Engineer: The binder covers a stretch of β-strands and neighbouring loops on the copper chaperone PCu(A)C from Balneatrix alpica.

The target sequence is MLKPLFNAALLCSAFLSASALAEVHITDAALRAIPPGAPNTAAFMTLHNDGDQAQVLVEVKVSQLAVKSVELHESSIQDGTMQMRQLQALEIPAKGEVTLQPGGLHVMLIGLQEALSQPQYEFTLVWASGDQQSVLVPVKEINKAEHSHSH

The starting 92-residue minibinder is MEKLLESKETFDKYGDTATYEFADEDDPDVISTINVKIKDNKITLFYFGDESPEKIKEQVKKVIKELKEKLGDDDIEDKVVVYAGGYLDFLQ

Modelled complex:
Amino acid sequence: MLKPLFNAALLCSAFLSASALAEVHITDAALRAIPPGAPNTAAFMTLHNDGDQAQVLVEVKVSQLAVKSVELHESSIQDGTMQMRQLQALEIPAKGEVTLQPGGLHVMLIGLQEALSQPQYEFTLVWASGDQQSVLVPVKEINKAEHSHSH
Amino acid sequence: MEKLLESKETFDKYGDTATYEFADEDDPDVISTINVKIKDNKITLFYFGDESPEKIKEQVKKVIKELKEKLGDDDIEDKVVVYAGGYLDFLQ
Repeated sequence: MLKPLFNAALLCSAFLSASALAEVHITDAALRAIPPGAPNTAAFMTLHNDGDQAQVLVEVKVSQLAVKSVELHESSIQDGTMQMRQLQALEIPAKGEVTLQPGGLHVMLIGLQEALSQPQYEFTLVWASGDQQSVLVPVKEINKAEHSHSH
Repeated sequence: MEKLLESKETFDKYGDTATYEFADEDDPDVISTINVKIKDNKITLFYFGDESPEKIKEQVKKVIKELKEKLGDDDIEDKVVVYAGGYLDFLQ
């Protein structure tokens, strides 16, 4: 009696490629130009979340700059007075966007120890997920919110 | 009446810098900023904004008033230098 041959059927597992979740996209990034010796400045940008999950920004780093701290801040008008407060985190809603602009949300650079001598600086955004994202932020003169027809 | 909005009344952790923001009463999208630096018994105000000279003077005066109260020094004007895009000694 011949032994039956084993036909090993190779089950081709469907290779489920998880689609990469849309990451947060940054537009209109700018670091406010300041005179030499000014101790503080701010950075602005628009953060776009095309993904299905909220993303939470927890830290911003600017390793090219000697600065005492980099903080998330919000300015607002309360009873006719402009107030500024530090945020511990900034949520970017799923399918939403958040605009950082003068008089509103911003990245505050506090205690600059040198002039802004470079035309741009690399900012590292640290997300609550643990992901890190780099963006080149040009130095620009900024005196007014760019609020008009932005989405 | 001119509405002058103040922001950020606290210095940094070491008491060396402060930031004050102002929104223009007529166009709140116009934001001006005064950075305060205290070093070597000198108070330097750095103005960033697009306000008229008259409004800059008003904003600087409000910051100086706040600093007098916080520092307990009624005669700080002799220590103050203002930098406003070519304005020096603005409060002479």

What does that surface offer?

Analyst: The target presents a proline-rich loop from I34 to P39, nonpolar side chains such as M82, M84 and M108, and a more polar loop from N143 to H147. All structures and binding effects here are computed, with no experimental measurement behind them.

Engineer: The first trial is D27→E/N35→A. Binder D27 forms a salt bridge with target K144, while N35 touches target P39 and hydrogen-bonds to the N40 backbone. Summarise the consequence for binding.

Analyst: Predicted binding is reduced, so the starting design remains the parent sequence, the best so far. E27 has no steady partner, and A35 touches only target P39. Either lost polar interaction could be responsible.

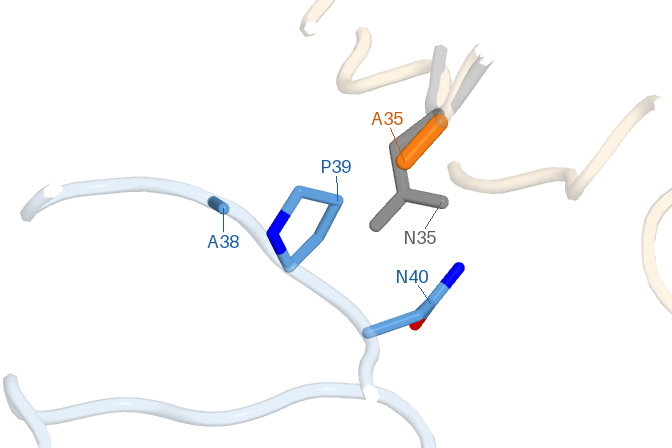
N35→A beside target A38, P39 and N40, with the old side chain gray, the new one orange and target residues blue. Throughout, dashed lines are the polar contacts of just the one model drawn; the text counts only contacts that most of the models share.

Engineer: In the binder's third strand, I31 rests against target M82, P102 and G103. Is I31→Y worse at binding than the parent sequence?

Analyst: No, they're predicted to be comparable, and the parent sequence stays. The tyrosine only grazes target R32, N143, K144 and E146. Binder F48 and D50 gain contacts, perhaps offsetting the loss of the D27 salt bridge and of D29's backbone bond to target A145.

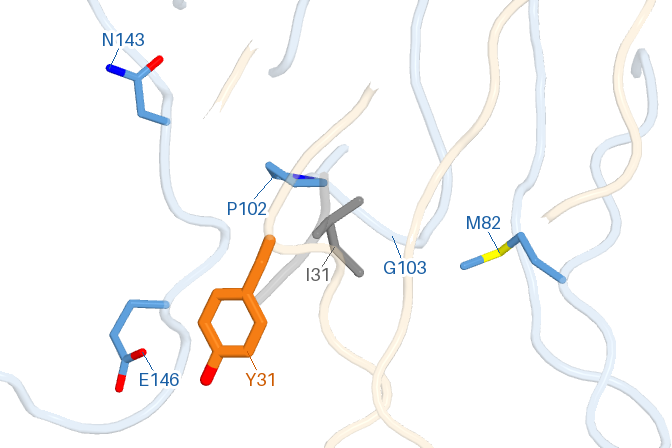
I31→Y with target M82, P102, G103, N143 and E146.

Engineer: Would you expect I31→Y/N35→G to help? It also replaces the asparagine bonded to target N40.

Analyst: No, it should hinder engagement, so it is dropped. Y31 lies against target P102 and G103, but G35 merely brushes P39. Since the tyrosine alone is neutral, glycine is the likely cause: it removes the hydrogen bond and may loosen the strand.

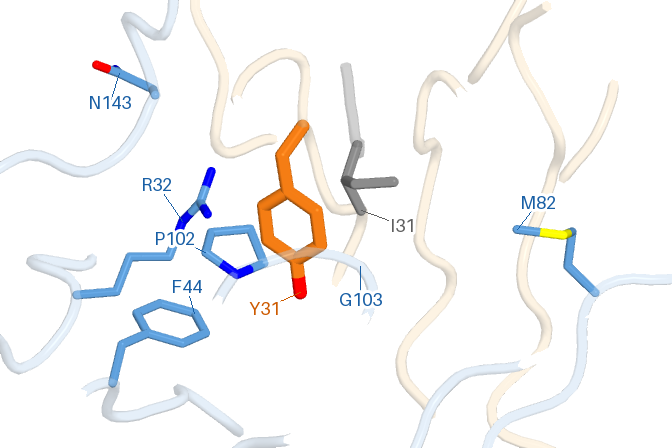
I31→Y with target R32, F44, M82, P102, G103 and N143.

Engineer: F48, in the binder's fourth strand, contacts target I34, P35 and A38. How does binding shift, if at all, with F48→L?

Analyst: It shifts upward in the prediction, and L48 joins the parent sequence. Leucine keeps target I34 and P35 but gives up A38. A smaller nonpolar side chain may fit this loop more easily, though the contacts alone don't explain the gain.

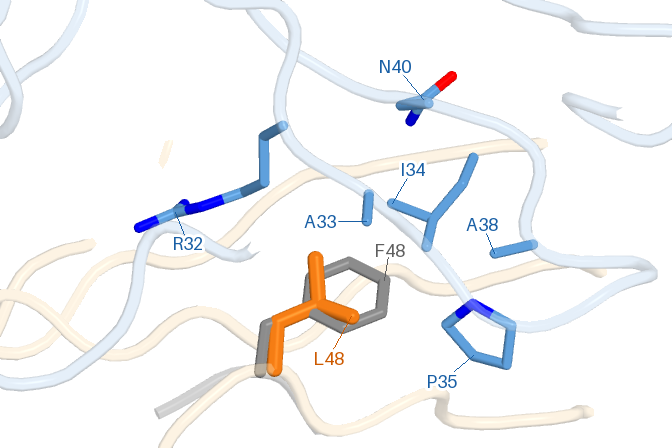
F48→L beside target R32, I34, P35 and A38.

Engineer: Binder T10, in the first helix, skims target M84, and loop residue L88 has no lasting contact. Is T10→I/L88→I a stronger binder?

Analyst: Yes, it is modelled as stronger, and both replacements are kept. I10 nestles against target H73, M108 and I110, and binder K13 gains a hydrogen bond to target Q86. I88 finds no partner. Covering that largely nonpolar patch is a plausible reason, but neither replacement is tested alone.

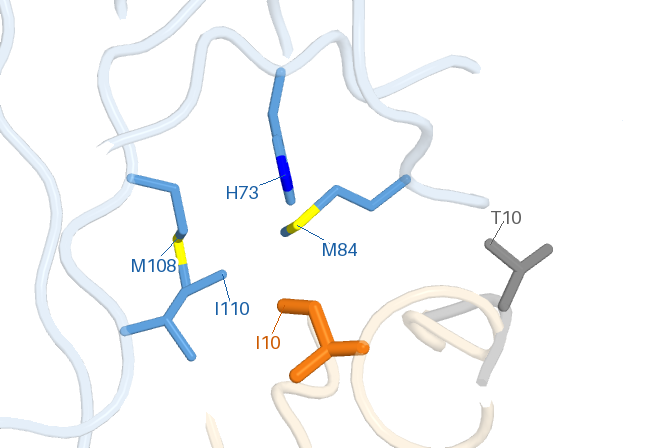
T10→I near target H73, M84, M108 and I110, with the old binder overlaid on the new pose.

Engineer: Next is K3→F/E25→D, both in binder loops. K3 grazes target I77 and G80, and E25 has no steady partner. What is the binding consequence?

Analyst: Predicted binding is essentially unaltered, and neither is kept. F3 lies against target I77, G80, T81 and M82, while D25 stays unengaged. Added contact evidently need not improve a design.

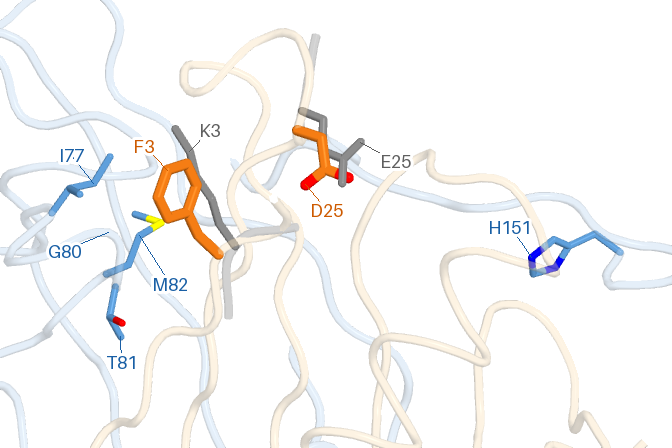
K3→F/E25→D with target I77, G80, T81, M82 and H151.

Engineer: Binder loop residue G49 just reaches target N143. Is G49→N worse than the parent sequence?

Analyst: No, computed binding is comparable, so glycine stays. The asparagine only brushes target R32, N143 and K144, apparently finding no firm partner for its amide.

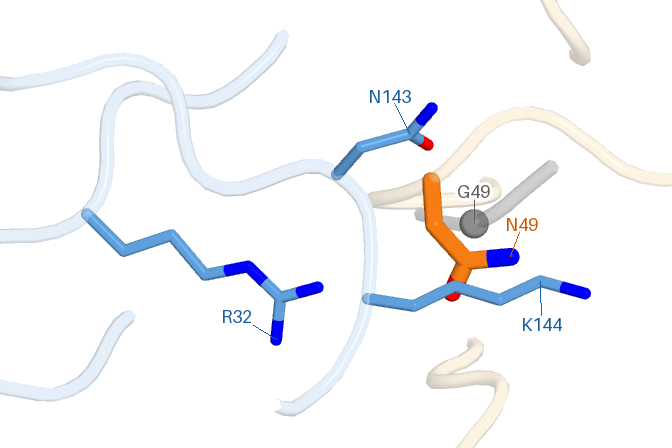
G49→N near target R32, N143 and K144.

Engineer: Binder I31 now touches target P102 and G103, while E58, in the second helix, makes no steady contact. Would you expect I31→Y/E58→K to help?

Analyst: Yes, it should help, and both enter the parent sequence. Y31 settles among target R32, F44, P102, N143, K144 and A145, with backbone hydrogen bonds to R32 and N143. Binder L48 also gains a backbone bond to target R32, and K58 stays unengaged. Tyrosine alone was neutral earlier, so the intervening replacements may let it seat differently, or K58 may contribute indirectly.

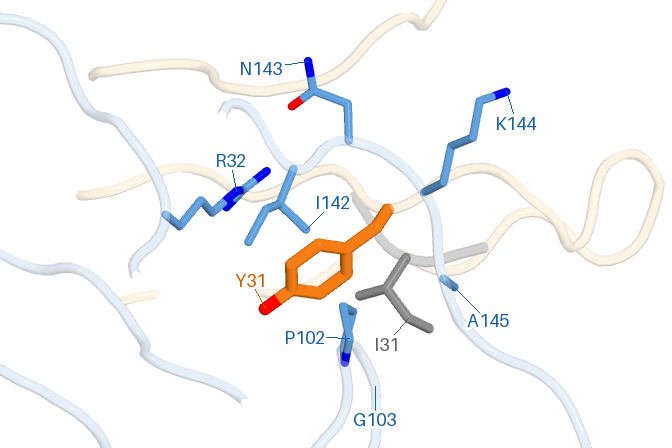
I31→Y with target R32, P102, G103 and I142 through A145.

Engineer: With binder Y31 between target R32, F44 and the N143 loop, can you tell me how binding shifts with Y31→D?

Analyst: It shifts sharply downward in the prediction, so tyrosine stays. D31 makes a salt bridge with target K144, but the ring's contacts vanish and the binder's pose moves. A charge pair probably cannot replace that broad packing.

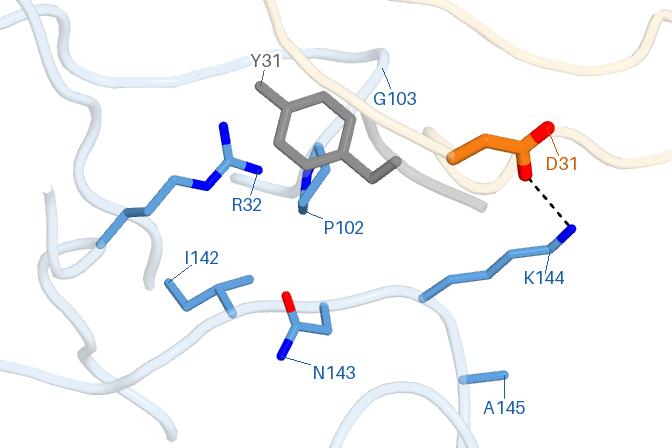
Y31→D with target R32, P102, G103 and I142 through A145.

Engineer: Y83, in the binder's fifth strand, leans on target P35. Is Y83→L a stronger binder?

Analyst: No, it's predicted to be much weaker and is discarded. L83 has no steady contact, and binder T17 and E21 lose their hydrogen bonds to target N40 and S75. Aromatic rings stack well on proline, and leucine may be too short to reach it.

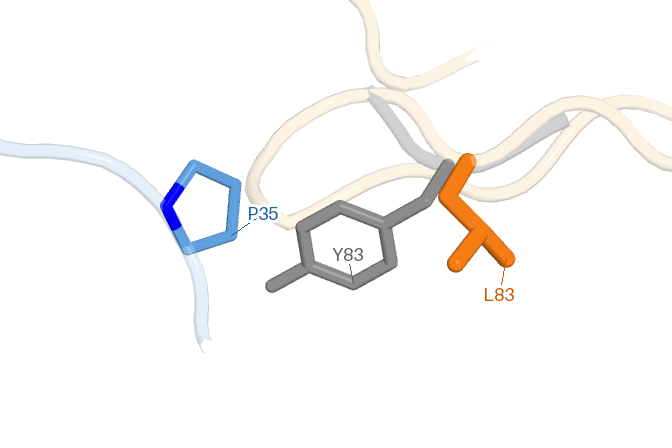
Y83→L beside target P35.

Engineer: F46, in the binder's fourth strand, covers target P35, G37, A38 and P39. Summarise what F46→M does.

Analyst: It reduces modelled binding, so phenylalanine stays. Methionine keeps all but P39, and binder L48 slips off target P35. A flat, rigid ring probably covers this loop better than a flexible chain.

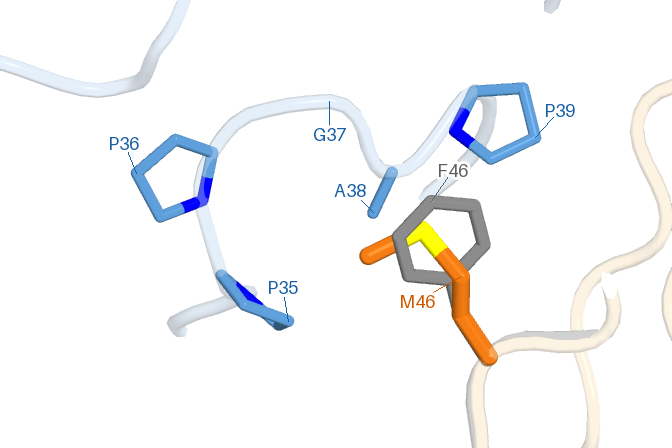
F46→M along target P35 through P39.

Engineer: Binder loop residue P28 touches target H147 and makes a backbone hydrogen bond to it, while Y31 sits by target R32 and N143. Is P28→E/Y31→I worse than the parent sequence?

Analyst: Yes, it is predicted to be worse, and neither is kept. E28 contacts target I77 instead, I31 scarcely reaches N143, and binder T33 and L48 lose their bonds to target R32. That fits a role for the tyrosine, although losing the proline could also matter.

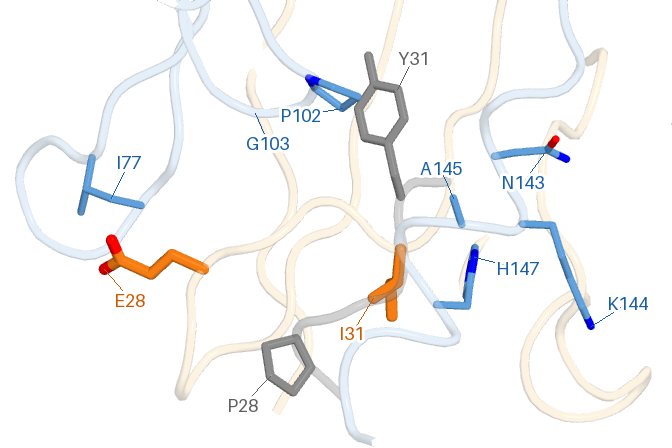
P28→E/Y31→I with target I77, P102, N143, K144, A145 and H147.

Engineer: In that same binder loop, D29 hydrogen-bonds to target H147 and pairs backbones with A145. Would you expect D29→V to help?

Analyst: No, it should hinder engagement severely, so aspartate stays. Valine touches target A145 but makes neither bond, and binder Y31 loses its hold on target R32 and F44. The aspartate may set the loop in a shape that positions the tyrosine.

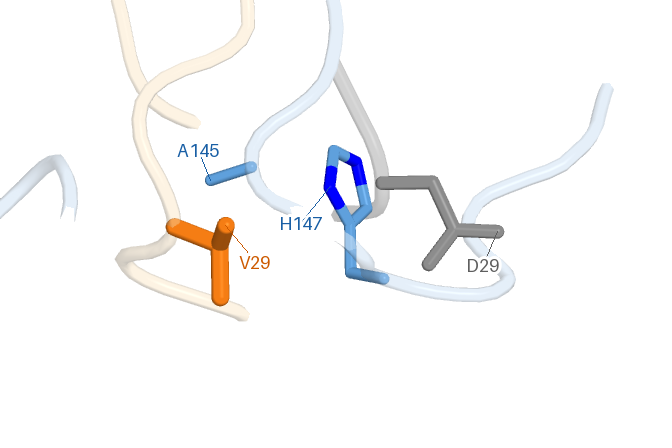
D29→V near target A145 and H147, with the old binder overlaid on the new pose.

Engineer: Y14, in the binder's first helix, hydrogen-bonds to target S69 and E71 and rests on I110. Does binding shift with Y14→F?

Analyst: It doesn't shift appreciably in the prediction, and the parent sequence stands. F14 lacks those bonds but lies against target K68, S69 and I110. The hydroxyl seems dispensable, perhaps because water can satisfy its partners.

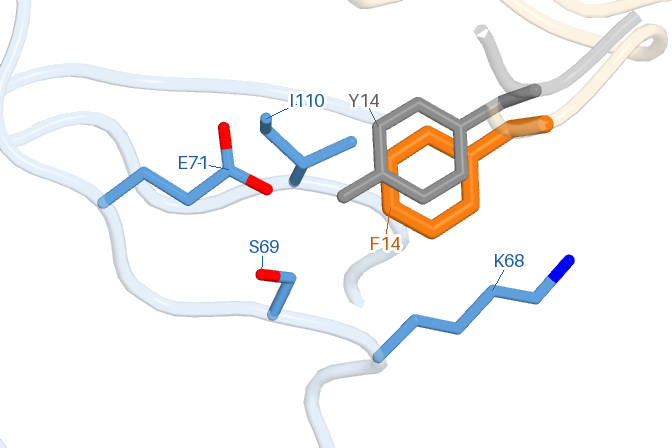
Y14→F with target K68, S69, E71 and I110.

Engineer: E21, in the binder's second strand, hydrogen-bonds to target S75 and touches M84. Is E21→Q stronger?

Analyst: No, it is expected to bind about as well, and glutamate stays. Glutamine loses the contact with target M84 but keeps the S75 bond, suggesting that the charge is unnecessary.

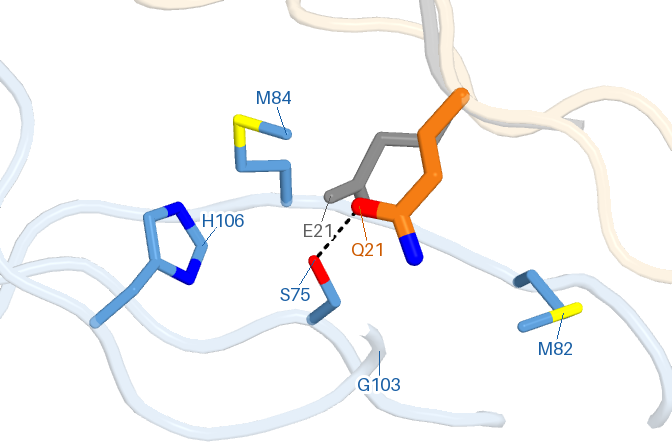
E21→Q with target S75, M82, M84, G103 and H106.

Engineer: Y31→F/N35→Q changes the binder's ring beside target R32 and its amide bonded to target N40. Sum up the effect.

Analyst: Predicted binding is greatly reduced, and the pair is dropped. Q35 preserves the asparagine's contacts, whereas F31 leaves the tyrosine's site for target M82 and G103. This points toward the missing hydroxyl, though a cost from the longer glutamine cannot be excluded.

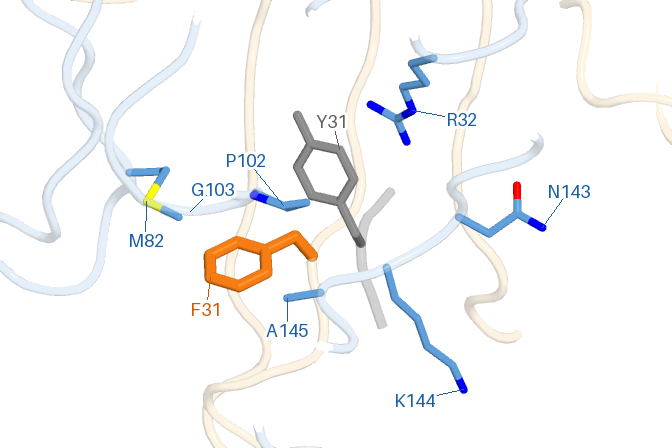
Y31→F with target R32, M82, P102, G103 and N143 through A145.

Engineer: Binder F46 lies across target P35 and G37 to P39, and L48 meets target R32, I34 and P35. Is F46→A/L48→M worse than the parent sequence?

Analyst: Yes, far worse by prediction, so neither is kept. M48 retains leucine's contacts, but A46 reaches only target A38, and binder K37 loses its bond to the target G37 backbone. Uncovering the loop is the likelier cause, consistent with F46→M, though this trial doesn't separate the replacements.

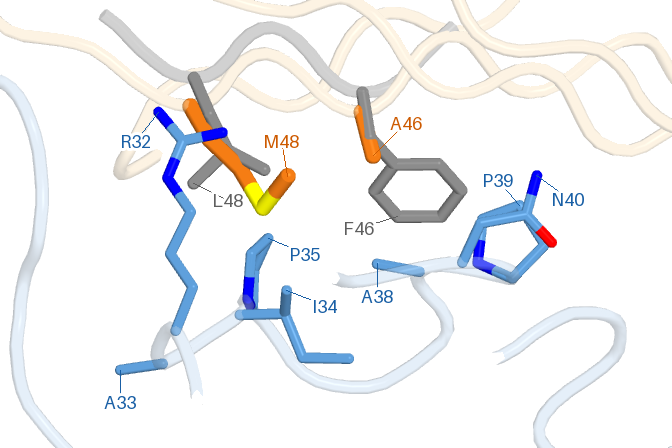
F46→A/L48→M with target R32, I34, P35, A38 and P39.

Engineer: Binder T17, in the second strand, touches target P39 and hydrogen-bonds to N40. V36, in the third, only skims P39. Would you expect T17→E/V36→Q to help?

Analyst: No, it should hinder engagement badly, and the parent sequence stays. E17 keeps target P39, makes a backbone bond with N40 and forms a salt bridge with K68. However, binder D16 loses its own bridge to that lysine, and I10 leaves target M108 and I110. Q36 still only skims P39. Glutamate may merely displace an existing partner, or glutamine may disturb the binder's sheet.

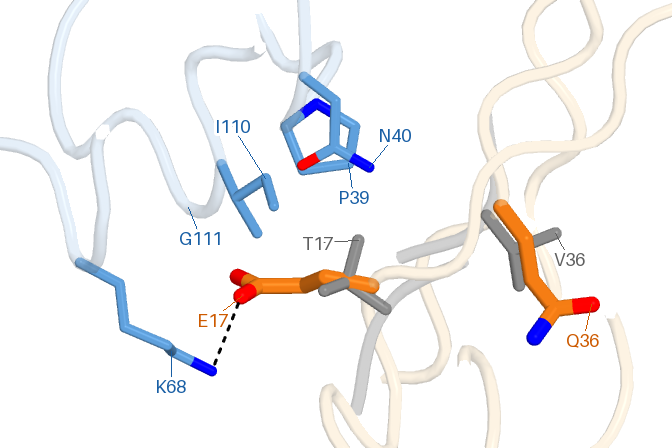
T17→E/V36→Q with target P39, N40, K68, I110 and G111.

Engineer: Which design comes out best overall?

Analyst: The one carrying T10→I/I31→Y/F48→L/E58→K/L88→I. It is predicted to bind far better than the start, with a confidently modelled interface.

Its sequence is MEKLLESKEIFDKYGDTATYEFADEDDPDVYSTINVKIKDNKITLFYLGDESPEKIKKQVKKVIKELKEKLGDDDIEDKVVVYAGGYIDFLQ

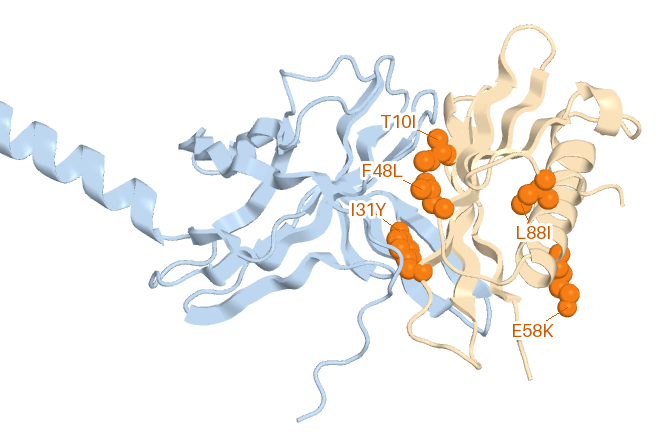
The final complex, with the target pale blue, the binder pale orange and side chains that differ from the start as orange spheres.

Engineer: So what does this target want from a binder?

Analyst: The predictions favor nonpolar cover for the target's proline-rich loop, with aromatic rings at binder positions 46 and 83 and leucine at 48. They favor tyrosine at 31, seated between target R32, F44 and the N143 loop, supported by binder D29 bonding to target A145 and H147. On the evidence of paired replacements, they also favor isoleucine at 10 against target M108 and I110, asparagine at 35 for the target N40 backbone, and keeping binder T17 and V36.

The hydroxyl of binder Y14 and the charge of E21 appear optional, and extra bulk at 3 or 49 brings no evident gain. The predictions argue against replacing the rings at 46 and 83 with nonaromatic side chains, stripping the hydrogen bonds at 29 and 35, or giving up established packing for a new salt bridge.